# A minibinder against a YCII-related domain-containing protein

The target is a YCII-related domain-containing protein from Actinomycetes.

Target sequence: MKYMILIHASAASELAIQSEALAEFEAAHGAVIGELSTTGELIDTHELEVPGAKVVRTNGGLSVTDGPFAETTEWVGGHYIIDVASEDRAIEIAARFVEARYAAVEVRALG

Starting binder sequence: SEREERIAELLEVAAAITKNFSERMDEFEAKGTVSPEDVRRIERLIRRFIRLMRIVAELLEEL

Folding the sequences together gives this model.
């Protein structure tokens, strides 16, 4: 079963991680990539660019505005695409990231 | 303003990244060598700093 893991961030979560959890943050992402590559569960992962993000709408003609979408103080900084045996496994993986403590990590099934 | 407050928050993050960068430089000077892993750590810090400065630049353009 395929899932997308979305890594959320904010100014507050970035500050906390840089100040007190940078080593744990780096170790968790490295361990997940290494383990899931070995098991074949990792399909893809990217760190997402936030500067220059665009929001496109066509209601009433083409409209392109700067991101992040919905004018929030939170953004998606990265993602993983995984193929795992269960949703419980996907949640277990998501819980290993430091961002789950300081912001949020979202798990979504792929259709 | 909310935008000015957000800029200030992001600059505080940038300052924390700078502090982490300085600590890595002190470690390199103390041990006298730079490993490939050390290079990757520095590269990640630089990329995050650049990303934050670009966000700040976008917010400033909206003022």
């Amino acid at each position: 079963m395929k899932y997308m893991i979305l890594i959320h961030a904010s100014a507050a979560s970035e500050l906390a991680i840089q100040s007190e959890a940078l080593a744990e943050f780096e170790a968790a992402h490295g361990a997940v990539i290494g383990e899931l590559s070995t098991t074949g569960e990792l399909i893809d992962t990217h760190e997402l660019e936030v500067p220059g993000a665009k929001v496109v709408r066509t209601n009433g003609g083409l409209s392109v505005t700067d991101g992040p979408f919905a004018e929030t103080t939170e953004w998606v900084g990265g993602h993983y695409i995984i193929d795992v045996a269960s949703e419980d496994r996907a949640i277990e993986i998501a819980a290993r990231f430091v961002e789950a403590r300081y912001a949020a990590v979202e798990v979504r099934a792929l259709g | 303003s909310e935008r000015e407050e957000r800029i200030a928050e992001l600059l505080e993050v940038a300052a924390a990244i700078t502090k982490n960068f300085s600590e890595r430089m002190d470690e390199f000077e103390a041990k006298g060598t730079v490993s490939p892993e050390d290079v990757r750590r520095i590269e990640r810090l630089i990329r995050r700093f650049i990303r934050l400065m670009r966000i700040v630049a976008e917010l400033l353009e909206e003022l």

All structures and binding effects described here are computed, and none has been measured.

## Polar contacts on the binder's helices

The first design puts A16Q into the starting binder, which serves as the baseline, and is predicted to bind about as well. The alanine, on helix 1, only grazes the target's L15, Q18 and S19. Glutamine reaches further, lying against Q18 and S19 and hydrogen bonding to the serine. That bond may do little more than replace bonds to water, and the substitution is not kept.

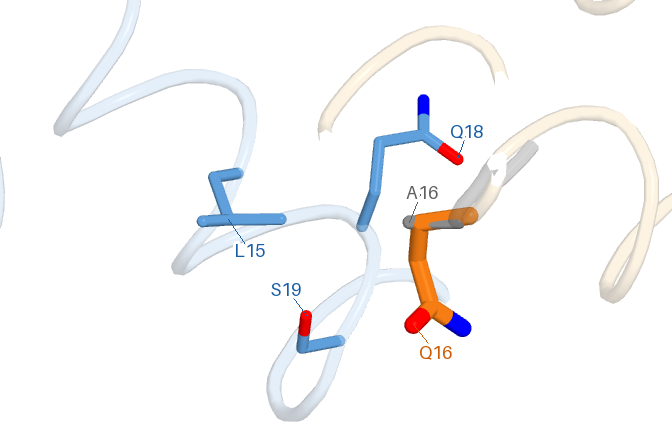
A16Q beside target L15, Q18 and S19, with the old side chain in gray, the new one in orange and target residues in blue. The close-ups each come from a single predicted structure, whose polar contacts are dashed; some don't hold up in repeat predictions, and the text doesn't count them.

R51N, on helix 2, also leaves predicted binding much as it was. The arginine forms salt bridges with the target's E14 and E47 and rests against V50 and P51, whereas asparagine keeps only P51. Binder I55 and E58 lose contacts too, while binder R41 picks up target E26. The two salt bridges seem dispensable, perhaps because binder R48 pairs with the same glutamates. The baseline stays.

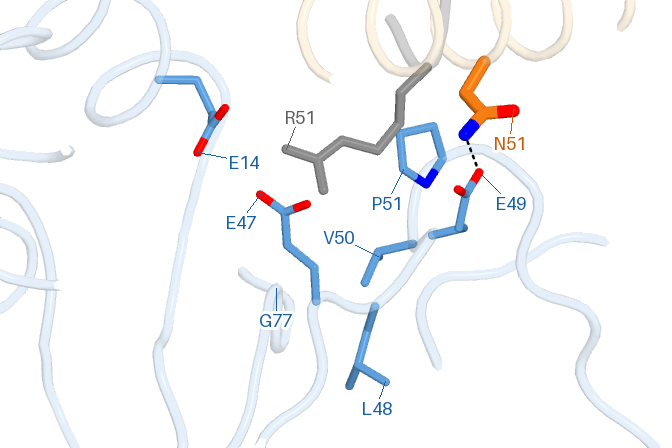
R51N with target E14, G77 and the stretch from E47 to P51.

The pair R6K/E58H makes no appreciable difference to predicted binding and is set aside. On helix 1, R6 skims the target's T72 and T73, and lysine finds a hydrogen bond to the T72 backbone. On helix 2, histidine gives up the glutamate's contact with target P51 and its bond to the G52 backbone, merely brushing D66 and A70. Binder R47 also loses its salt bridge, and R51 its contact with target P51. These effects may cancel, or each may be small.

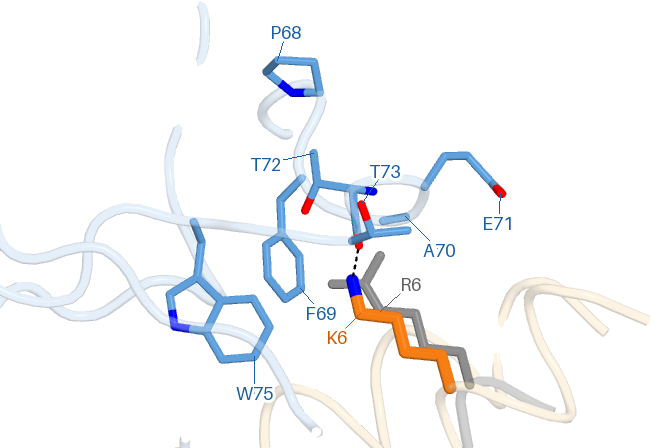
R6K with target P68 to T73 and W75.

## The target-facing side of helix 1

V13I is predicted to impair binding. The valine sits against A11, E14 and L15 on a target helix, and isoleucine adds just one carbon. The design cannot be placed reliably on the target, so there are no new contacts to inspect. A reasonable inference is that valine already fills the available space, and it stays.

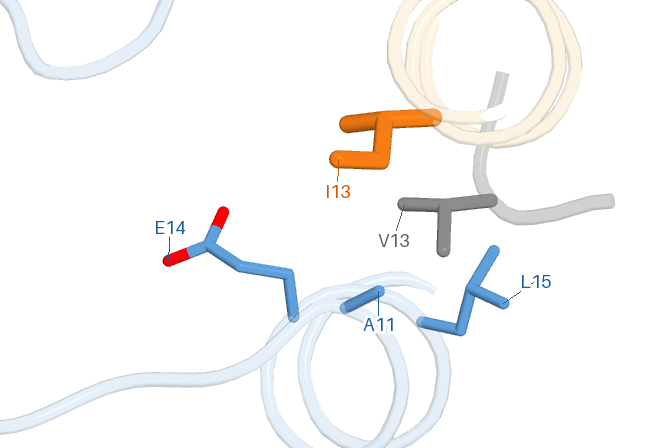
V13I against target A11, E14 and L15.

With E9V/E12I, the design is a poorer predicted binder and is dropped. In the baseline, E9 lies at the fringe of target A11 and E12 leans on target L15. Hydrophobic replacements might seem suited to those partners, but no dependable bound structure emerges. Removing two charges and putting two beta-branched residues into a helix could both be costly, and neither substitution can be singled out.

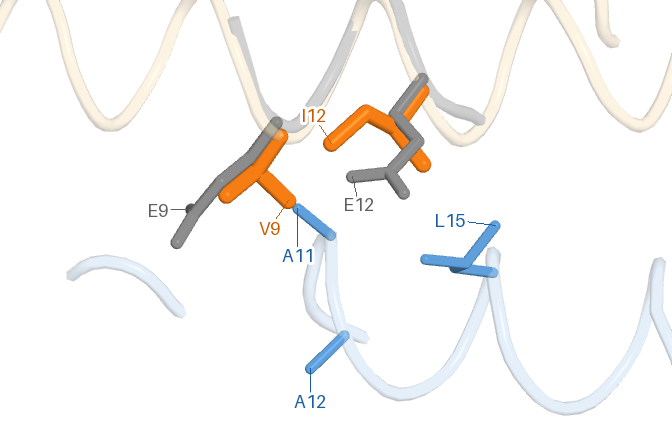
E9V/E12I laid onto the baseline's pose, with target A11, A12 and L15.

The I17S design is predicted to bind worse. Isoleucine lies against the target's Q18, the residue to which binder N20 hydrogen bonds. Serine is small and polar and probably cannot cover that surface, although the modelled complex is too uncertain to show it. I17 is retained.

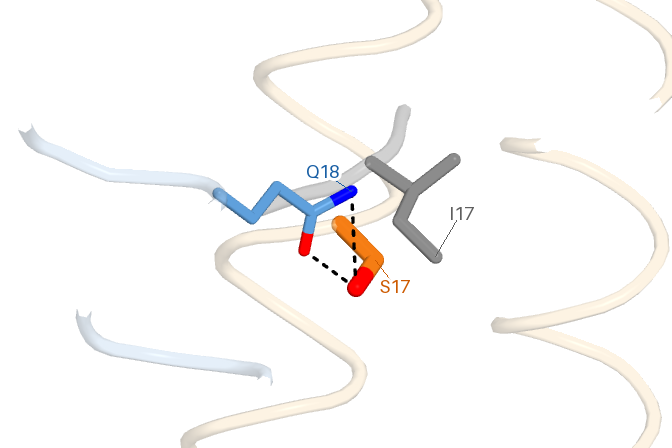
I17S next to target Q18.

R6F is predicted to improve binding. Where the arginine only skims target T72 and T73, phenylalanine settles among A11, F69, T73 and W75. With two aromatic rings, this patch of the target is largely nonpolar, and a third ring can cover it without the cost of stripping water from a charge. That would explain why phenylalanine does better here than arginine or lysine. This design becomes the baseline.

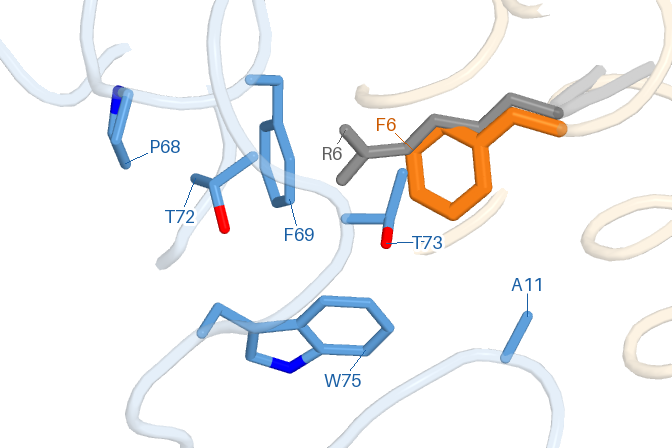
R6F among target A11, P68, F69, T72, T73 and W75.

One helical turn along, L10W is predicted to impair binding severely. The leucine contacts target A11 and lies between binder F6 and V13, both of which touch that alanine too. The tryptophan design has no trustworthy placement, plausibly because an indole is too large for so crowded a spot. Leucine stays.

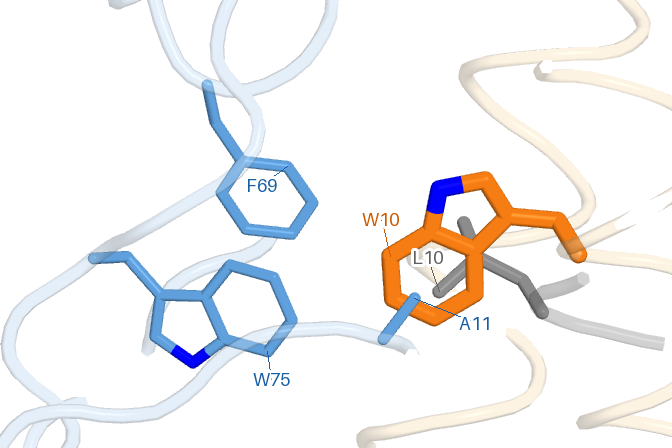
L10W with target A11, F69 and W75.

## The leucines of helix 2

L59F gives a poorer predicted binder. In this baseline the leucine hardly reaches target F69, while phenylalanine makes full contact with it. The contacts therefore do not explain the loss, and they are a reminder that an extra aromatic contact need not help. The substitution is discarded.

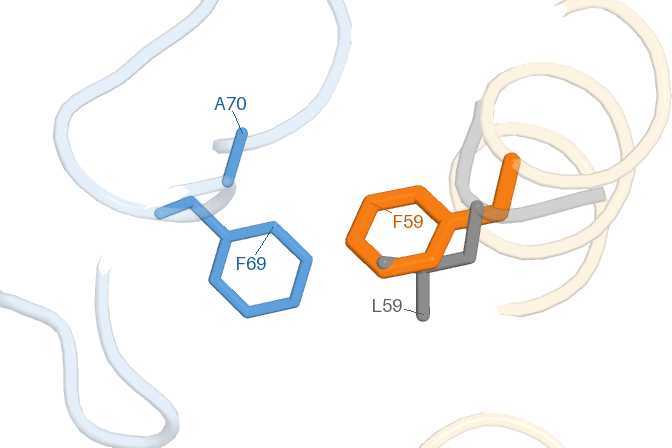
L59F beside target F69 and A70.

The design carrying L45F is predicted to bind far worse. L45 makes only glancing contact with the target's Q18 and L22, yet with phenylalanine there the binder has no well-defined position on the target. Light contact need not mean spare room: the ring may crowd the target helix or disturb the fit between the binder's own helices. L45 remains.

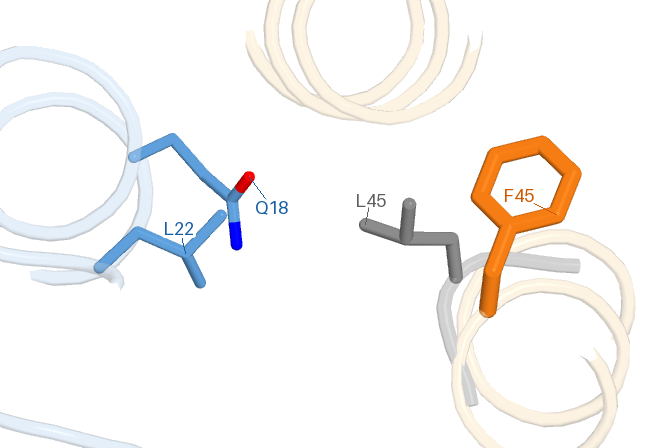
L45F near target Q18 and L22.

L52F makes a better predicted binder. The leucine has no consistent contact with the target, but phenylalanine reaches E14 and W75. It appears to fill space that leucine leaves open, and it gives target W75 another aromatic partner alongside binder F6. Binder R48 loses its contact with target F25, apparently at an affordable cost. The baseline now carries R6F/L52F.

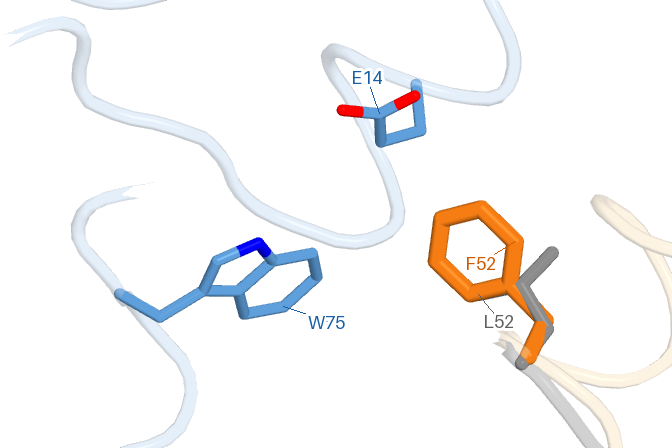
L52F with target E14 and W75.

## The target's aromatic patch and E26

Back on helix 1, F6Q is predicted to impair binding sharply. The ring's contacts with target F69, T73 and W75 give way to a hydrogen bond to the T72 backbone, and a new contact between binder L10 and target F69 does not make up the difference. Lysine makes that same bond without evident benefit, so this position seems to reward nonpolar surface much more than hydrogen bonding. F6 is kept.

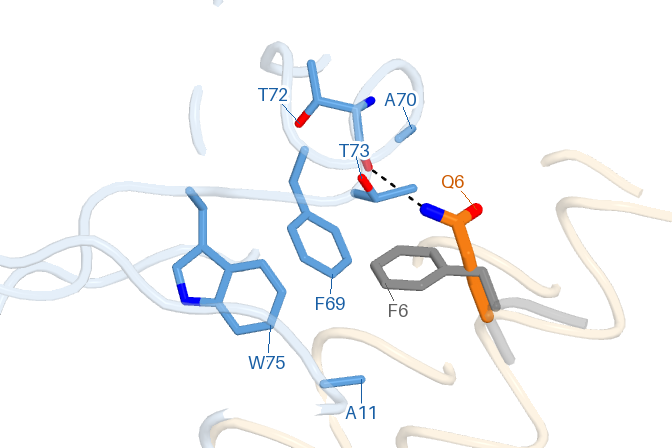
F6Q among target A11, F69, A70, T72, T73 and W75.

Predicted binding is essentially unchanged by R41S. The arginine, on helix 2, forms a salt bridge with target E26, which serine can scarcely reach. Exposed ion pairs often contribute little because water solvates both partners well, and that may be the case here. The baseline keeps its arginine.

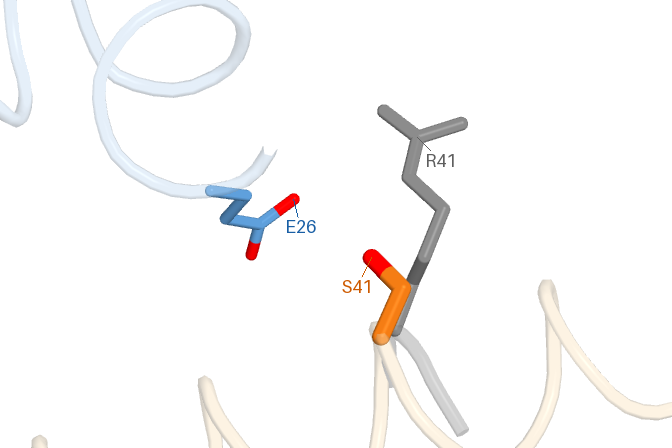
R41S opposite target E26.

Together, A16Q/I55M are predicted to improve binding, and both are carried forward. In place of alanine's faint contacts, Q16 lies along target L15, Q18 and S19 and hydrogen bonds to S19. On helix 2, M55 keeps the isoleucine's contacts with target V50, P51 and F69, and its longer, flexible side chain also reaches W75. Elsewhere, binder R3 gains a salt bridge to target E71, L10 meets target W75 and R51 meets target V50, while E58 leaves target P51.

Fuller burial of the target's W75 is an attractive explanation, given that A16Q alone is neutral in the starting binder. But that is a different background, and I55M is not tested alone, so the gain belongs to the pair.

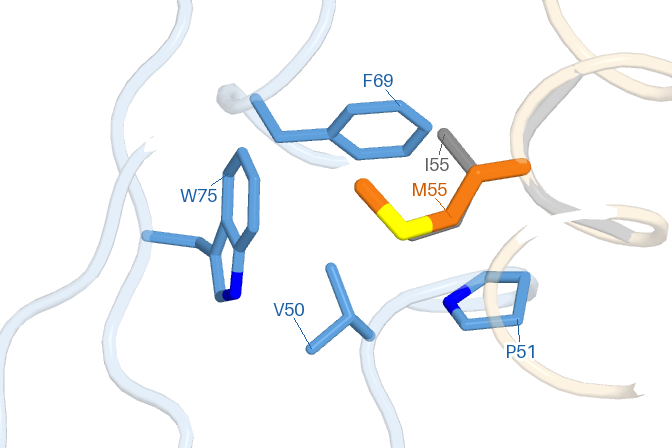
I55M with target V50, P51, F69 and W75.

Applied to this new baseline, R41S is again predicted to leave binding about the same, and it is not adopted. The salt bridge to target E26 disappears, serine finds no lasting partner, and binder N20 gains a contact with target L22. The same result in two backgrounds suggests that this bridge matters little, possibly because binder R44 also pairs with E26.

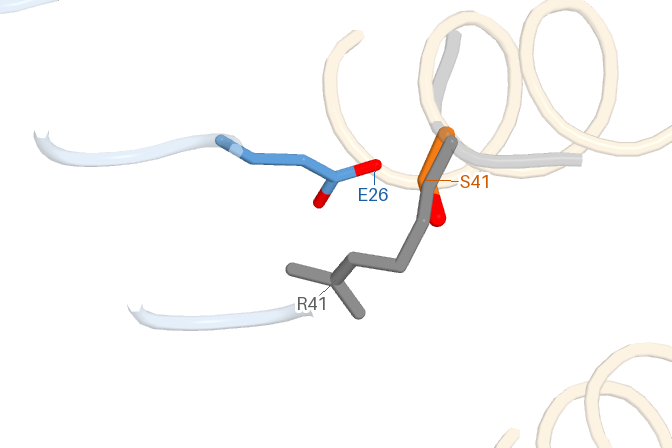
R41S and target E26.

## Nonpolar and charged contacts across both helices

E12H/L59A is predicted to bind worse and is not kept. Histidine rests on target L15 just as the glutamate does. L59 contacts target F69 and A70 in the current baseline, and alanine reaches neither. Binder L10 also loses target W75 and E58 shifts from target F69 to P51, although N20 gains target L22. Thinner coverage of the aromatic patch is a plausible cause, but the two substitutions cannot be separated here.

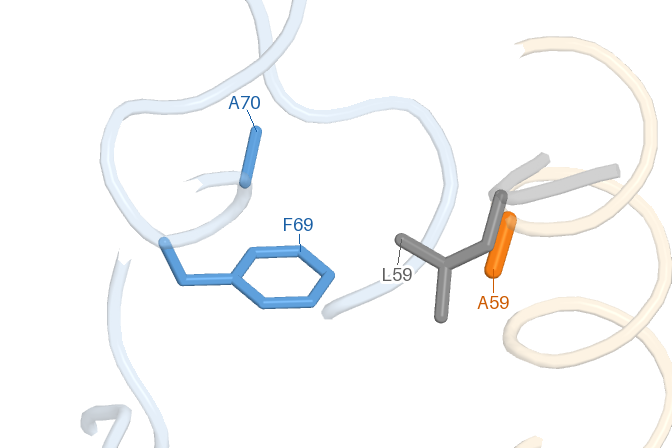
L59A beside target F69 and A70.

E12A has little effect on predicted binding. Alanine keeps only a trace of the glutamate's contact with target L15, and binder N20 again picks up target L22. Position 12 thus seems to need neither a charge nor a long side chain, though this does not show that histidine or isoleucine is harmless there. The baseline is unchanged.

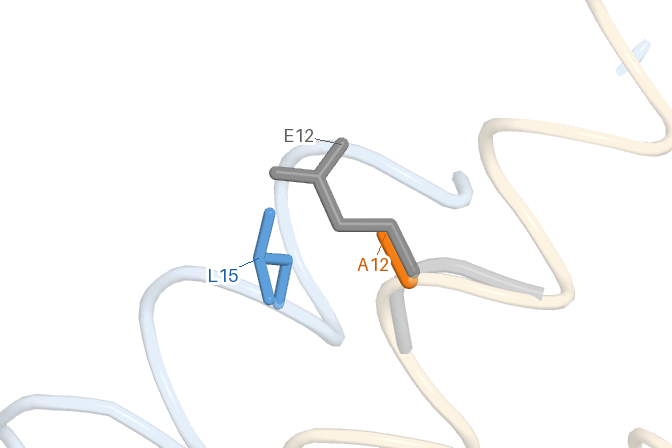
E12A next to target L15.

F52K yields a far poorer predicted binder. The phenylalanine lies against target E14 and W75, and although lysine could in principle pair with that glutamate, no reliable complex is obtained. With leucine tolerated and phenylalanine preferred, the position is probably enclosed and ill suited to a charge. F52 stays.

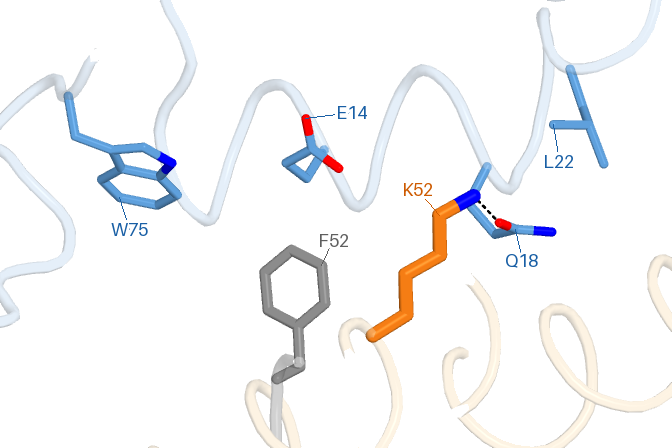
F52K with target E14, Q18, L22 and W75.

With R47K, on helix 2, the design is predicted to bind about as well as the baseline, which stands. The arginine's salt bridge to target E47 is lost and lysine makes no stable contact, while binder N20 gains target L22. Binder R48 and R51 also pair with E47 in the baseline, which may make this bridge redundant.

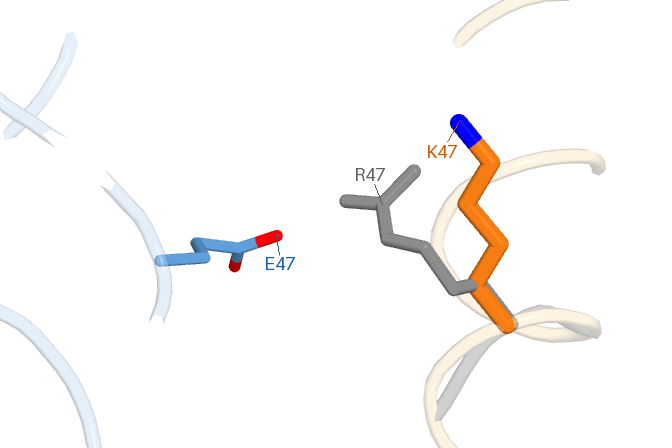
Binder R47K opposite target E47.

## The interface as a whole

The best design carries R6F/A16Q/L52F/I55M and is predicted to bind far better than the starting binder.

Final binder sequence: SEREEFIAELLEVAAQITKNFSERMDEFEAKGTVSPEDVRRIERLIRRFIRFMRMVAELLEEL

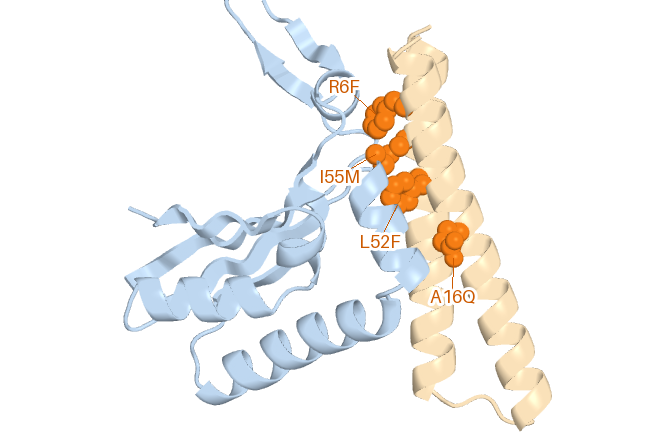
The final complex, with the target in pale blue, the binder in pale orange and the side chains changed by R6F/A16Q/L52F/I55M as orange spheres.

Above all, the predictions favor nonpolar side chains around the target's F69 and W75. Phenylalanine at binder positions 6 and 52 has the clearest support, since each helps as a single substitution, and glutamine at 6 or lysine at 52 is very costly. Methionine at 55 joins that cluster and is favored in combination with glutamine at 16, which lies along the target helix from L15 to S19.

The neighboring positions appear to need a close fit. The predictions prefer the binder's leucines at 10, 45 and 59 to the aromatic residues tried there, valine to isoleucine at 13, and isoleucine to serine at 17. They also disfavor the pairs E9V/E12I and E12H/L59A.

The arginines of helix 2 complement the target's E14, E26, E47 and E49, but R41, R47 and R51 can each be replaced with little predicted effect, and removing several at once is untested. What the predictions favor overall is a well-fitted hydrophobic cluster around target W75, with no polar or charged residue at binder position 6 or 52 and no extra bulk at 10, 13, 45 or 59.